# Side-chain choices for a minibinder against a PemK/MazF family toxin

This site asks a binder to deal with lysines, arginines and carboxylates interspersed with nonpolar side chains. Covering such a surface displaces water, and any polar group that loses water needs a suitable partner in return. The target is a PemK/MazF family toxin from a type II toxin-antitoxin system of Bacilli, and the binder has 68 residues. All structures and binding effects here come from computation, not experiment.

Target sequence: MKVSKGEVFNCVIGENLGHEQCDTRPVVVISSSFINCRTSTILVAPLSTNVVKKTIIKNGREREVLRFSTQVLLRPNEYNFLSAESVVKLDQLKTVSKDRLLAKLGNLDISTIKFLDKKICQYLDIE

Starting binder: GNKMKKTSKLIKKLVKELLESDDEDEEPDWDEYYDILMFLQTQYKKKNISKKVYKKYKKILDKFLKEN

The predicted pose of the binder on its target:
């Protein structure tokens, strides 16, 4: 299975031994496509529909922004594979086996992928 | 149309505010950057801005990301 950086898959989370999966959620592939081809595991960030926002005042106007600086908002009008507003949780990076990846849902555009990388660098204190 | 001019003017204002809002000692406003980028892309998909306007501001935003 080919897995590229910025692709979004449904992913099995946890060690549920039941007959139905207890927790399946979308993830975005963070690790480089080059490395992904050479490994059985990949680095992913989960998506969540639990979107928490706050109001700030910028330049004298109220603005609504995400509560957590380690998250990135994805909207259904930009990504039709989403049923609702979702956040990428960059503070919850996880290594998963490729065998946990189910259906591919779509791709993030290159600008969003680059922005995710920038946010990860901020989270890790990398210049 | 009038809608395209109004949208282009708003994008110009938002990008200008992004570029001018930071003190040299402050971190860039990455939330504002991302919001402007997403607005730019959405308005282009809706054909509310021309390809020329889209390319102009996309280049500016890409440079902002690269330099910061």
């Amino acid at each position: 299975m080919k897995v590229s950086k910025g692709e979004v898959f449904n992913c099995v989370i946890g060690e549920n031994l039941g007959h139905e999966q207890c927790d399946t959620r979308p993830v975005v592939v963070i690790s480089s496509s080059f490395i992904n081809c050479r490994t059985s595991t990949i680095l992913v960030a989960p998506l969540s529909t639990n979107v928490v926002k706050k109001t700030i005042i910028k330049n004298g106007r109220e603005r609504e922004v995400l509560r957590f600086s380690t998250q990135v908002l994805l909207r259904p009008n930009e990504y039709n594979f989403l049923s609702a507003e979702s956040v990428v949780k960059l503070d919850q990076l996880k290594t998963v086996s490729k065998d946990r990846l189910l259906a591919k849902l779509g791709n993030l555009d290159i600008s969003t992928i680059k922005f995710l990388d920038k946010k990860i660098c901020q989270y890790l204190d990398i210049e | 149309g009038n809608k395209m001019k109004k949208t282009s003017k708003l994008i110009k204002k938002l990008v200008k505010e992004l570029l001018e809002s930071d003190d040299e000692d402050e971190e860039p406003d990455w939330d504002e950057y991302y919001d402007i980028l997403m607005f730019l892309q959405t308005q282009y998909k809706k054909k509310n801005i021309s390809k020329k306007v889209y390319k102009k501001y996309k280049k500016i935003l890409d440079k902002f990301l690269k330099e910061n």

Each round modifies the template, meaning the best design so far, and is compared with it. Substitutions always refer to the binder.

## Round 1: p.Asp35Glu

Binder Asp35, in helix 2, only grazes target Arg75. Following p.Asp35Glu, the complex shows essentially unchanged predicted binding, so the template stays. The longer acid brushes target Arg63 instead, apparently trading one marginal contact for another.

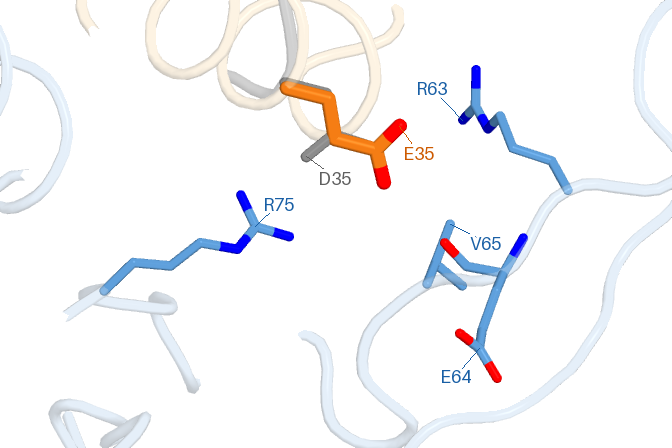
The p.Asp35Glu site, with the old side chain gray, the new one orange, and target Arg63, Glu64, Val65 and Arg75 blue. The close-ups each come from a single predicted structure, whose polar contacts are dashed; the text goes by what most predictions agree on, which may be fewer bonds.

## Round 2: p.Glu32Phe

Binder Glu32, in helix 2, lies against target Arg63 and forms a salt bridge with it. Were the binder to take on p.Glu32Phe, the expected result would be no real change in binding, and Glu32 stays. The ring still rests on Arg63, suggesting that packing compensates or that the charge pair contributes little.

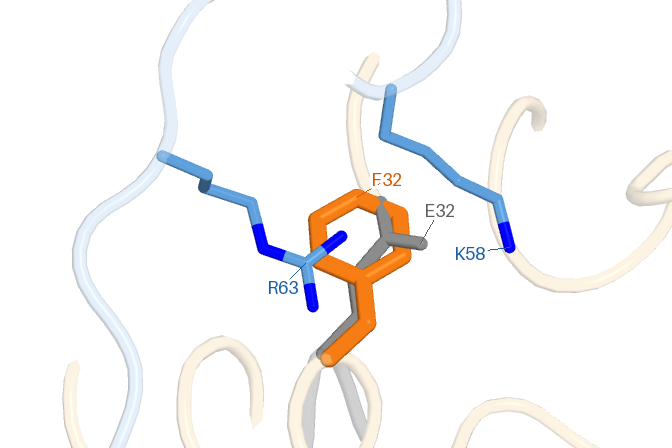
The p.Glu32Phe substitution beside target Lys58 and Arg63.

## Round 3: p.Lys45Asn

Binder Lys45, in helix 2, makes glancing contact with target Glu78. The p.Lys45Asn variant is predicted to be on par with the template and is not kept. Asparagine also just reaches Glu78, so the positive charge seems to add little here.

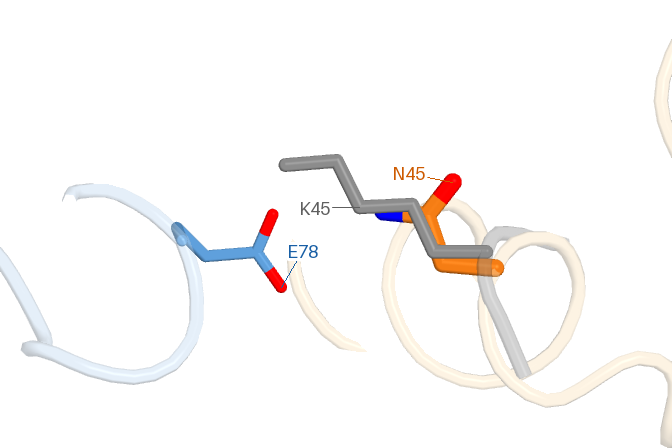
The p.Lys45Asn substitution beside target Glu78.

## Round 4: p.Lys66Asp

Binder Lys66, in helix 3, has no lasting contact with the target. Following p.Lys66Asp, the complex shows improved predicted binding, and this becomes the template. Aspartate has no steady partner either, so contacts do not explain the gain. Longer-range attraction to the target's lysines is one possibility.

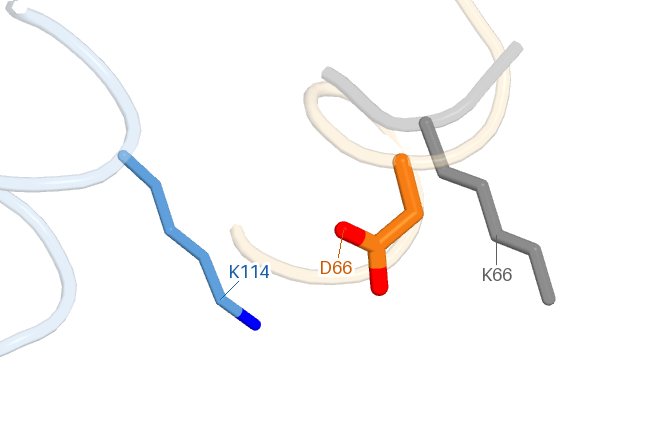
The p.Lys66Asp substitution shown with target Lys114.

## Round 5: p.Asp29Glu + p.Glu32Asp + p.Lys45Glu + p.Asn68Ser

Binder loop residue Asp29 forms salt bridges with target Lys58 and Arg63, and binder Glu32 also pairs with that arginine. Binder Lys45 skims target Asn77 and Glu78, while the backbone of the binder's terminal Asn68 hydrogen-bonds to target Lys118.

Were the binder to take on all four substitutions, the predicted result would be a large loss of binding, so none is kept. The model cannot place this variant reliably, leaving no contacts to interpret and no way to single out a cause.

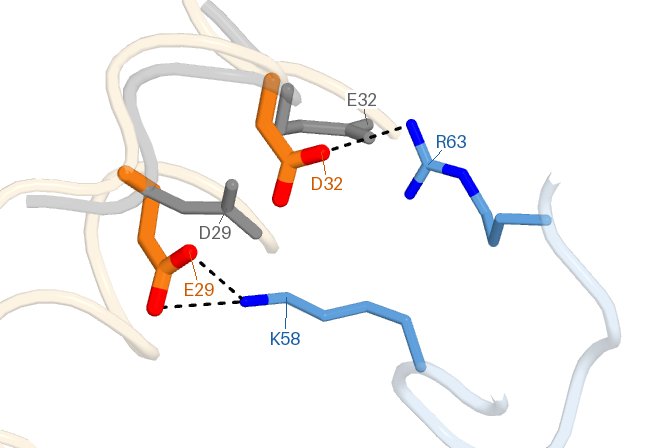
The p.Glu32Asp and p.Asp29Glu substitutions with target Lys58 and Arg63.

## Round 6: p.Asp29Glu

Binder Asp29, paired with target Lys58 and Arg63, now changes alone. The p.Asp29Glu variant is predicted to bind more tightly and becomes the template.

Surprisingly, glutamate gives up the salt bridges and only brushes target Ile56 and Lys58. Binder Asp31 gains a hydrogen bond to the backbone of target Leu66, and binder Tyr34 moves its hydrogen bond from the target's Leu73 backbone to Thr112. The benefit may come from this rearrangement. Either way, this substitution alone does not account for round 5.

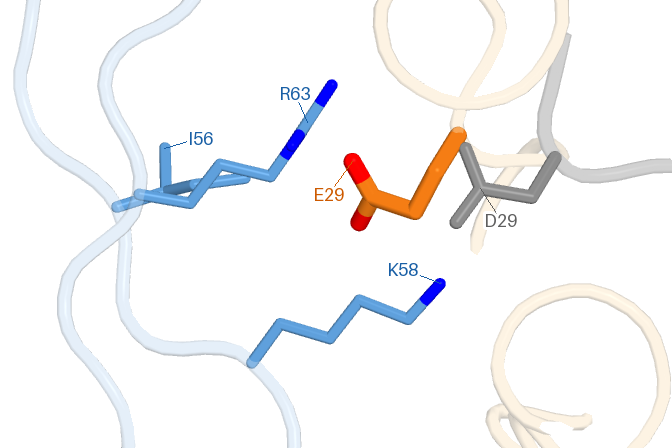
The p.Asp29Glu substitution with target Ile56, Lys58 and Arg63.

## Round 7: p.Asp35Glu + p.Gln41Lys + p.Lys58Leu + p.Asp62Leu

In the template's helix 2, Asp35 pairs with target Arg75, and Gln41 hydrogen-bonds to target Asp109 and Ser111. In its helix 3, Lys58 hydrogen-bonds to the same serine, while Asp62 has no steady partner. Following these substitutions, the complex shows greatly improved predicted binding, and all four carry forward.

Binder Lys41 forms salt bridges with target Glu78 and Asp109 and hydrogen-bonds to target Thr112, a good chemical setting for an ammonium group. Binder Leu62 rests against target Ser111, which binder Leu58 only grazes, and binder Glu35 just reaches target Glu64. Binder Tyr34 also returns to the target's Leu73 backbone. Charge pairing and added nonpolar contact may both help, but this round cannot separate them.

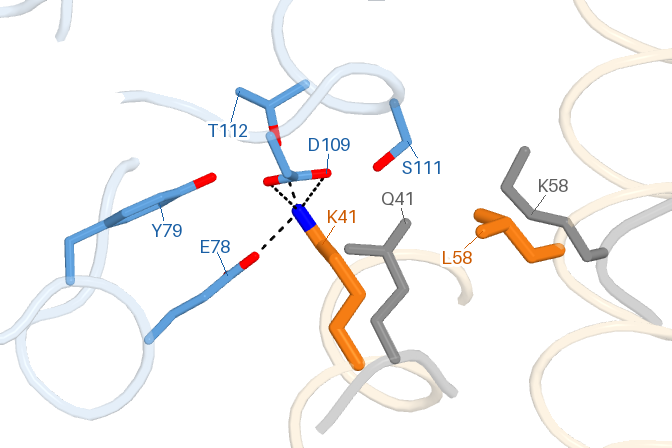
The p.Gln41Lys and p.Lys58Leu substitutions with target Glu78, Asp109, Ser111 and Thr112.

## Round 8: p.Lys41Phe

Binder Lys41 engages target Glu78, Asp109 and Thr112. Were the binder to take on p.Lys41Phe, the computed result would be weaker binding, so lysine stays. The ring lies against target Glu78, Tyr79 and Asp109 without the salt bridges or hydrogen bond. It probably shields the carboxylates from water while offering nothing polar in return.

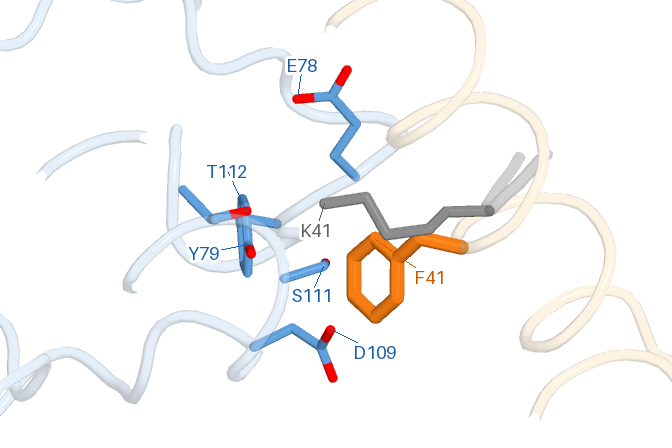
The p.Lys41Phe substitution with target Glu78, Tyr79 and Asp109.

## Round 9: p.Asp31Gln + p.Met38Lys + p.Lys41Gln + p.Leu58Lys

In binder helix 2, Asp31 contacts target Val65, Met38 rests on target Leu73 and Arg75, and Lys41 bridges target Glu78 and Asp109. Binder Leu58 skims target Ser111. The combined variant is predicted to bind more loosely than the template and is dropped.

Binder Lys38 now pairs with target Asp109 and hydrogen-bonds to target Tyr79 and Thr112, while binder Gln41 hydrogen-bonds to that same aspartate. Binder positions 31 and 58 keep similar contacts, but binder Trp30 leaves target Phe115. The relocated charge apparently fails to offset the losses, though no single substitution can be blamed.

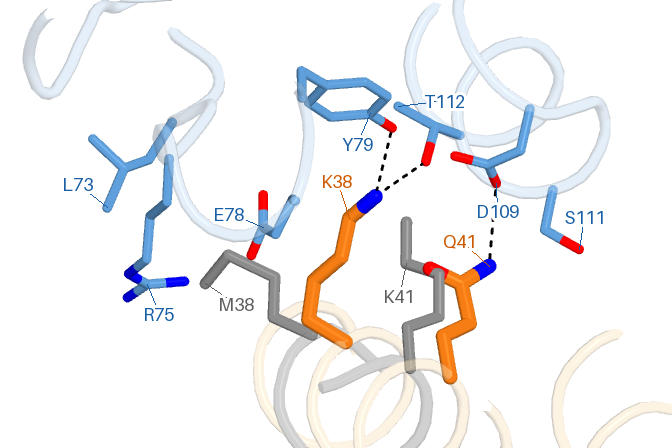
The p.Lys41Gln and p.Met38Lys substitutions with target Leu73, Arg75, Glu78, Tyr79, Asp109 and Thr112.

## Round 10: p.Leu62Gln

Binder Leu62 sits against target Ser111. Following p.Leu62Gln, predicted binding is about the same, and the template stands. Glutamine leans on target Lys114 instead, suggesting that this position need not be hydrophobic.

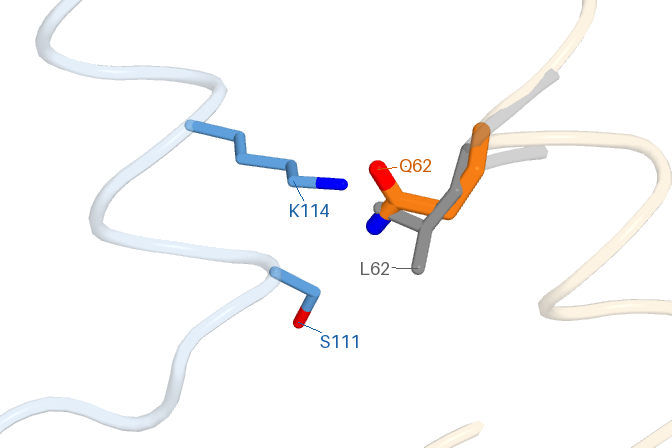
The p.Leu62Gln substitution with target Ser111 and Lys114.

## Round 11: p.Glu35Asp

Binder Glu35 lightly touches target Glu64. Were the binder to return to aspartate, no appreciable change in binding would be expected, and Glu35 stays. The shorter acid has no steady contact, which suggests that p.Asp35Glu contributes little to the gain in round 7.

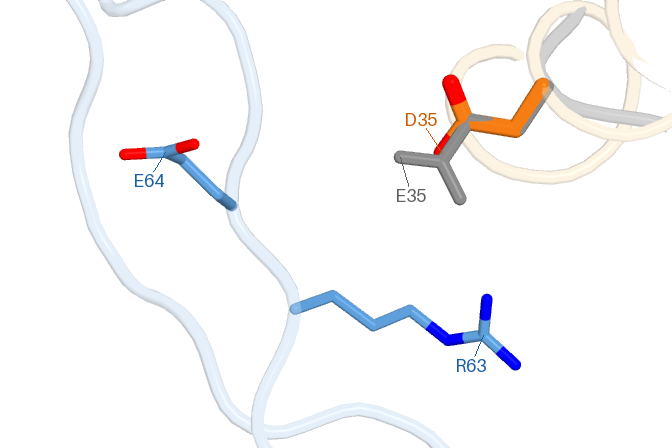
The p.Glu35Asp substitution with target Arg63 and Glu64.

## Round 12: p.Leu37Lys

Binder Leu37, in helix 2, nestles against target Ser111. The p.Leu37Lys variant is predicted to bind far more loosely and is discarded. No dependable bound arrangement emerges, so any explanation is tentative. A charge may be costly to bury here, or leucine may support the binder's own fold.

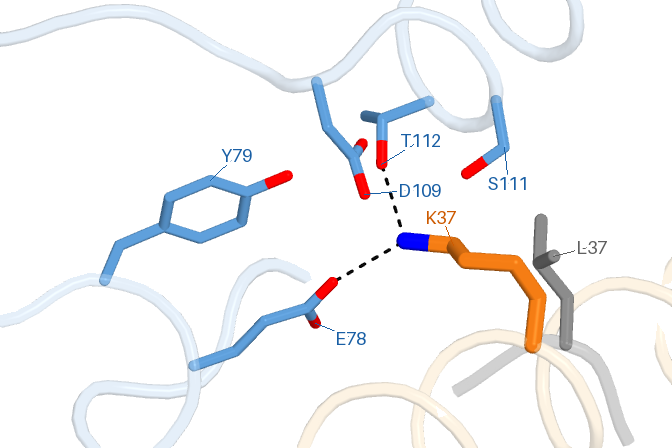
The p.Leu37Lys substitution with target Asp109, Ser111 and Thr112.

## Round 13: p.Lys41Asn

The template's Lys41 still pairs with target Glu78 and Asp109. Following p.Lys41Asn, the complex shows roughly unchanged computed binding, and lysine is retained.

Asparagine hydrogen-bonds to target Ser111, while binder Met38, Thr42 and Lys45 pick up contacts with target Glu78. The salt bridges therefore look replaceable. Taken with round 8, this suggests that polarity matters more here than charge itself.

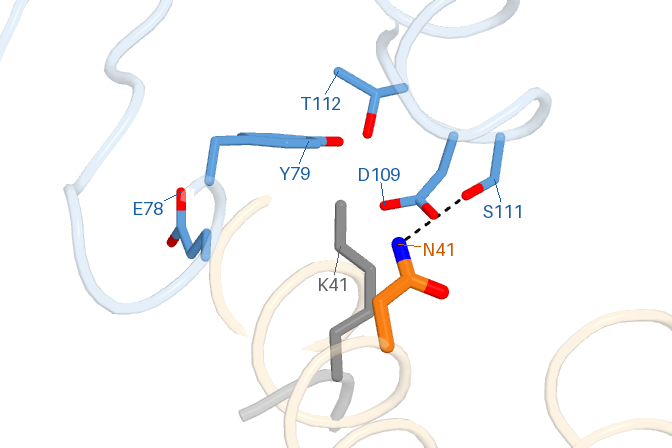
The p.Lys41Asn substitution with target Glu78, Asp109 and Ser111.

## Round 14: p.Glu29Asp

In the current template, Glu29 lies against target Lys58 and forms a salt bridge with it. Were the binder to take on p.Glu29Asp, the predicted result would be improved binding, so this becomes the template.

Aspartate pairs with both target Lys58 and Arg63, plausibly explaining the gain. Yet round 6 favors the opposite swap, despite losing those same bridges. The preferred length seems to depend on the rest of the binder, which now carries the round 7 substitutions.

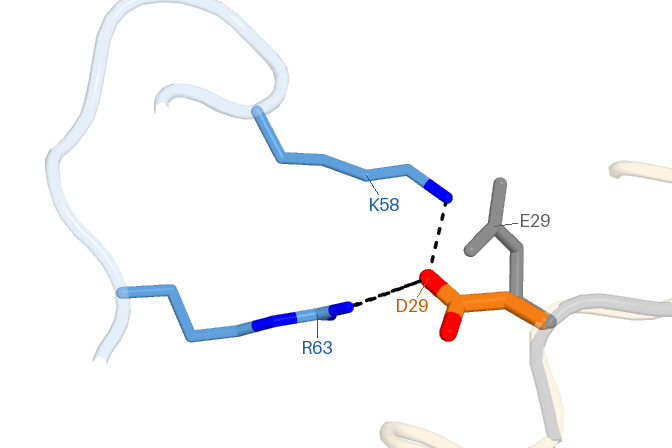
The p.Glu29Asp substitution with target Lys58 and Arg63.

## Round 15: p.Leu65Tyr

Binder Leu65, in helix 3, fits against target Lys114, Phe115 and Lys118. The p.Leu65Tyr variant is predicted to bind much more weakly, so leucine stays.

Tyrosine touches both lysines and hydrogen-bonds to the Lys114 backbone, but loses Phe115. Binder Trp30, Asp31 and Tyr34 also lose packing against target Phe115, Val65 and Leu73, respectively. The larger ring probably pushes the binder out of its close fit, a cost that the new hydrogen bond cannot repay.

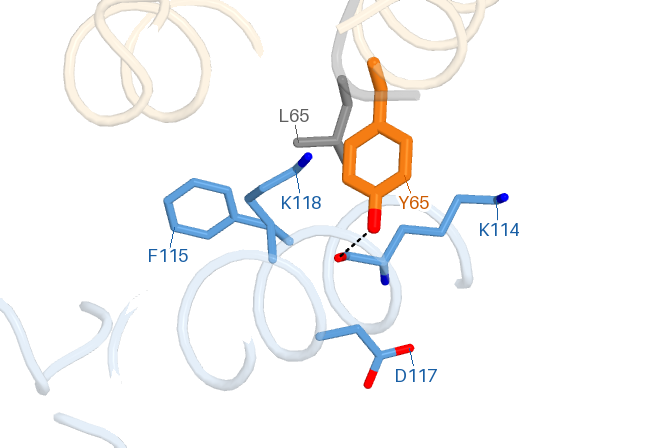
The p.Leu65Tyr substitution with target Lys114, Phe115, Asp117 and Lys118.

## Round 16: p.Glu35Asp

In this template, Glu35 forms a salt bridge with target Arg75. Following p.Glu35Asp, modelled binding is essentially unchanged, and glutamate stays. Aspartate holds no steady contact, so that bridge appears dispensable.

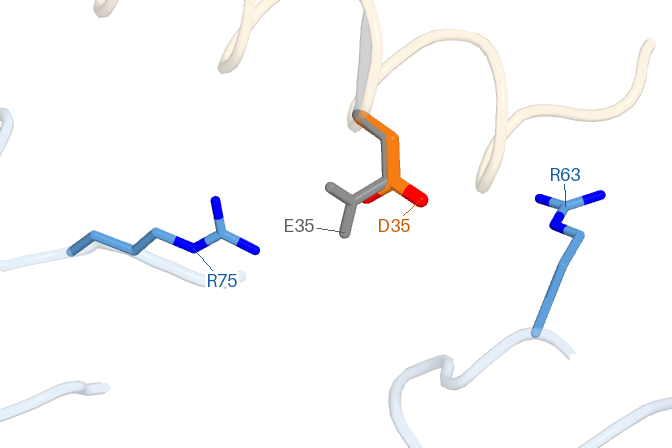
The p.Glu35Asp substitution with target Arg63 and Arg75.

## The resulting design and what the target asks of it

The best design is the round 14 template, carrying p.Asp35Glu + p.Gln41Lys + p.Lys58Leu + p.Asp62Leu + p.Lys66Asp. It is predicted to bind far better than the starting binder, with a confidently modelled interface.

Final binder: GNKMKKTSKLIKKLVKELLESDDEDEEPDWDEYYEILMFLKTQYKKKNISKKVYKKYLKILLKFLDEN

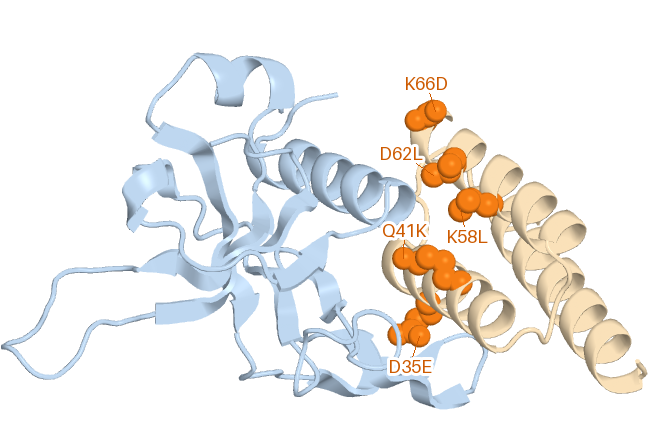
The final complex, with the target pale blue, the binder pale orange, and side chains that differ from the start as orange spheres.

The predictions favor a snug nonpolar center. Binder Trp30, Tyr33, Tyr34 and Leu65 gather around target Phe115, although the three aromatics are never varied. Leucine is favored at binder positions 37 and 65, where lysine and tyrosine, respectively, cause the largest predicted losses among single substitutions.

Around that center, the predictions favor complementary polar groups. Binder position 41 suits lysine or asparagine near target Glu78, Asp109 and Ser111. Binder position 29 suits aspartate facing target Lys58 and Arg63 in the final background, and position 66 prefers aspartate to lysine without steady contact. Binder positions 32, 35, 45 and 62 tolerate the single substitutions tried.

On these predictions, avoid positive charge at binder position 37 and bulky rings at 41 or 65, and recheck the length of the acid at 29 whenever the rest of the interface changes.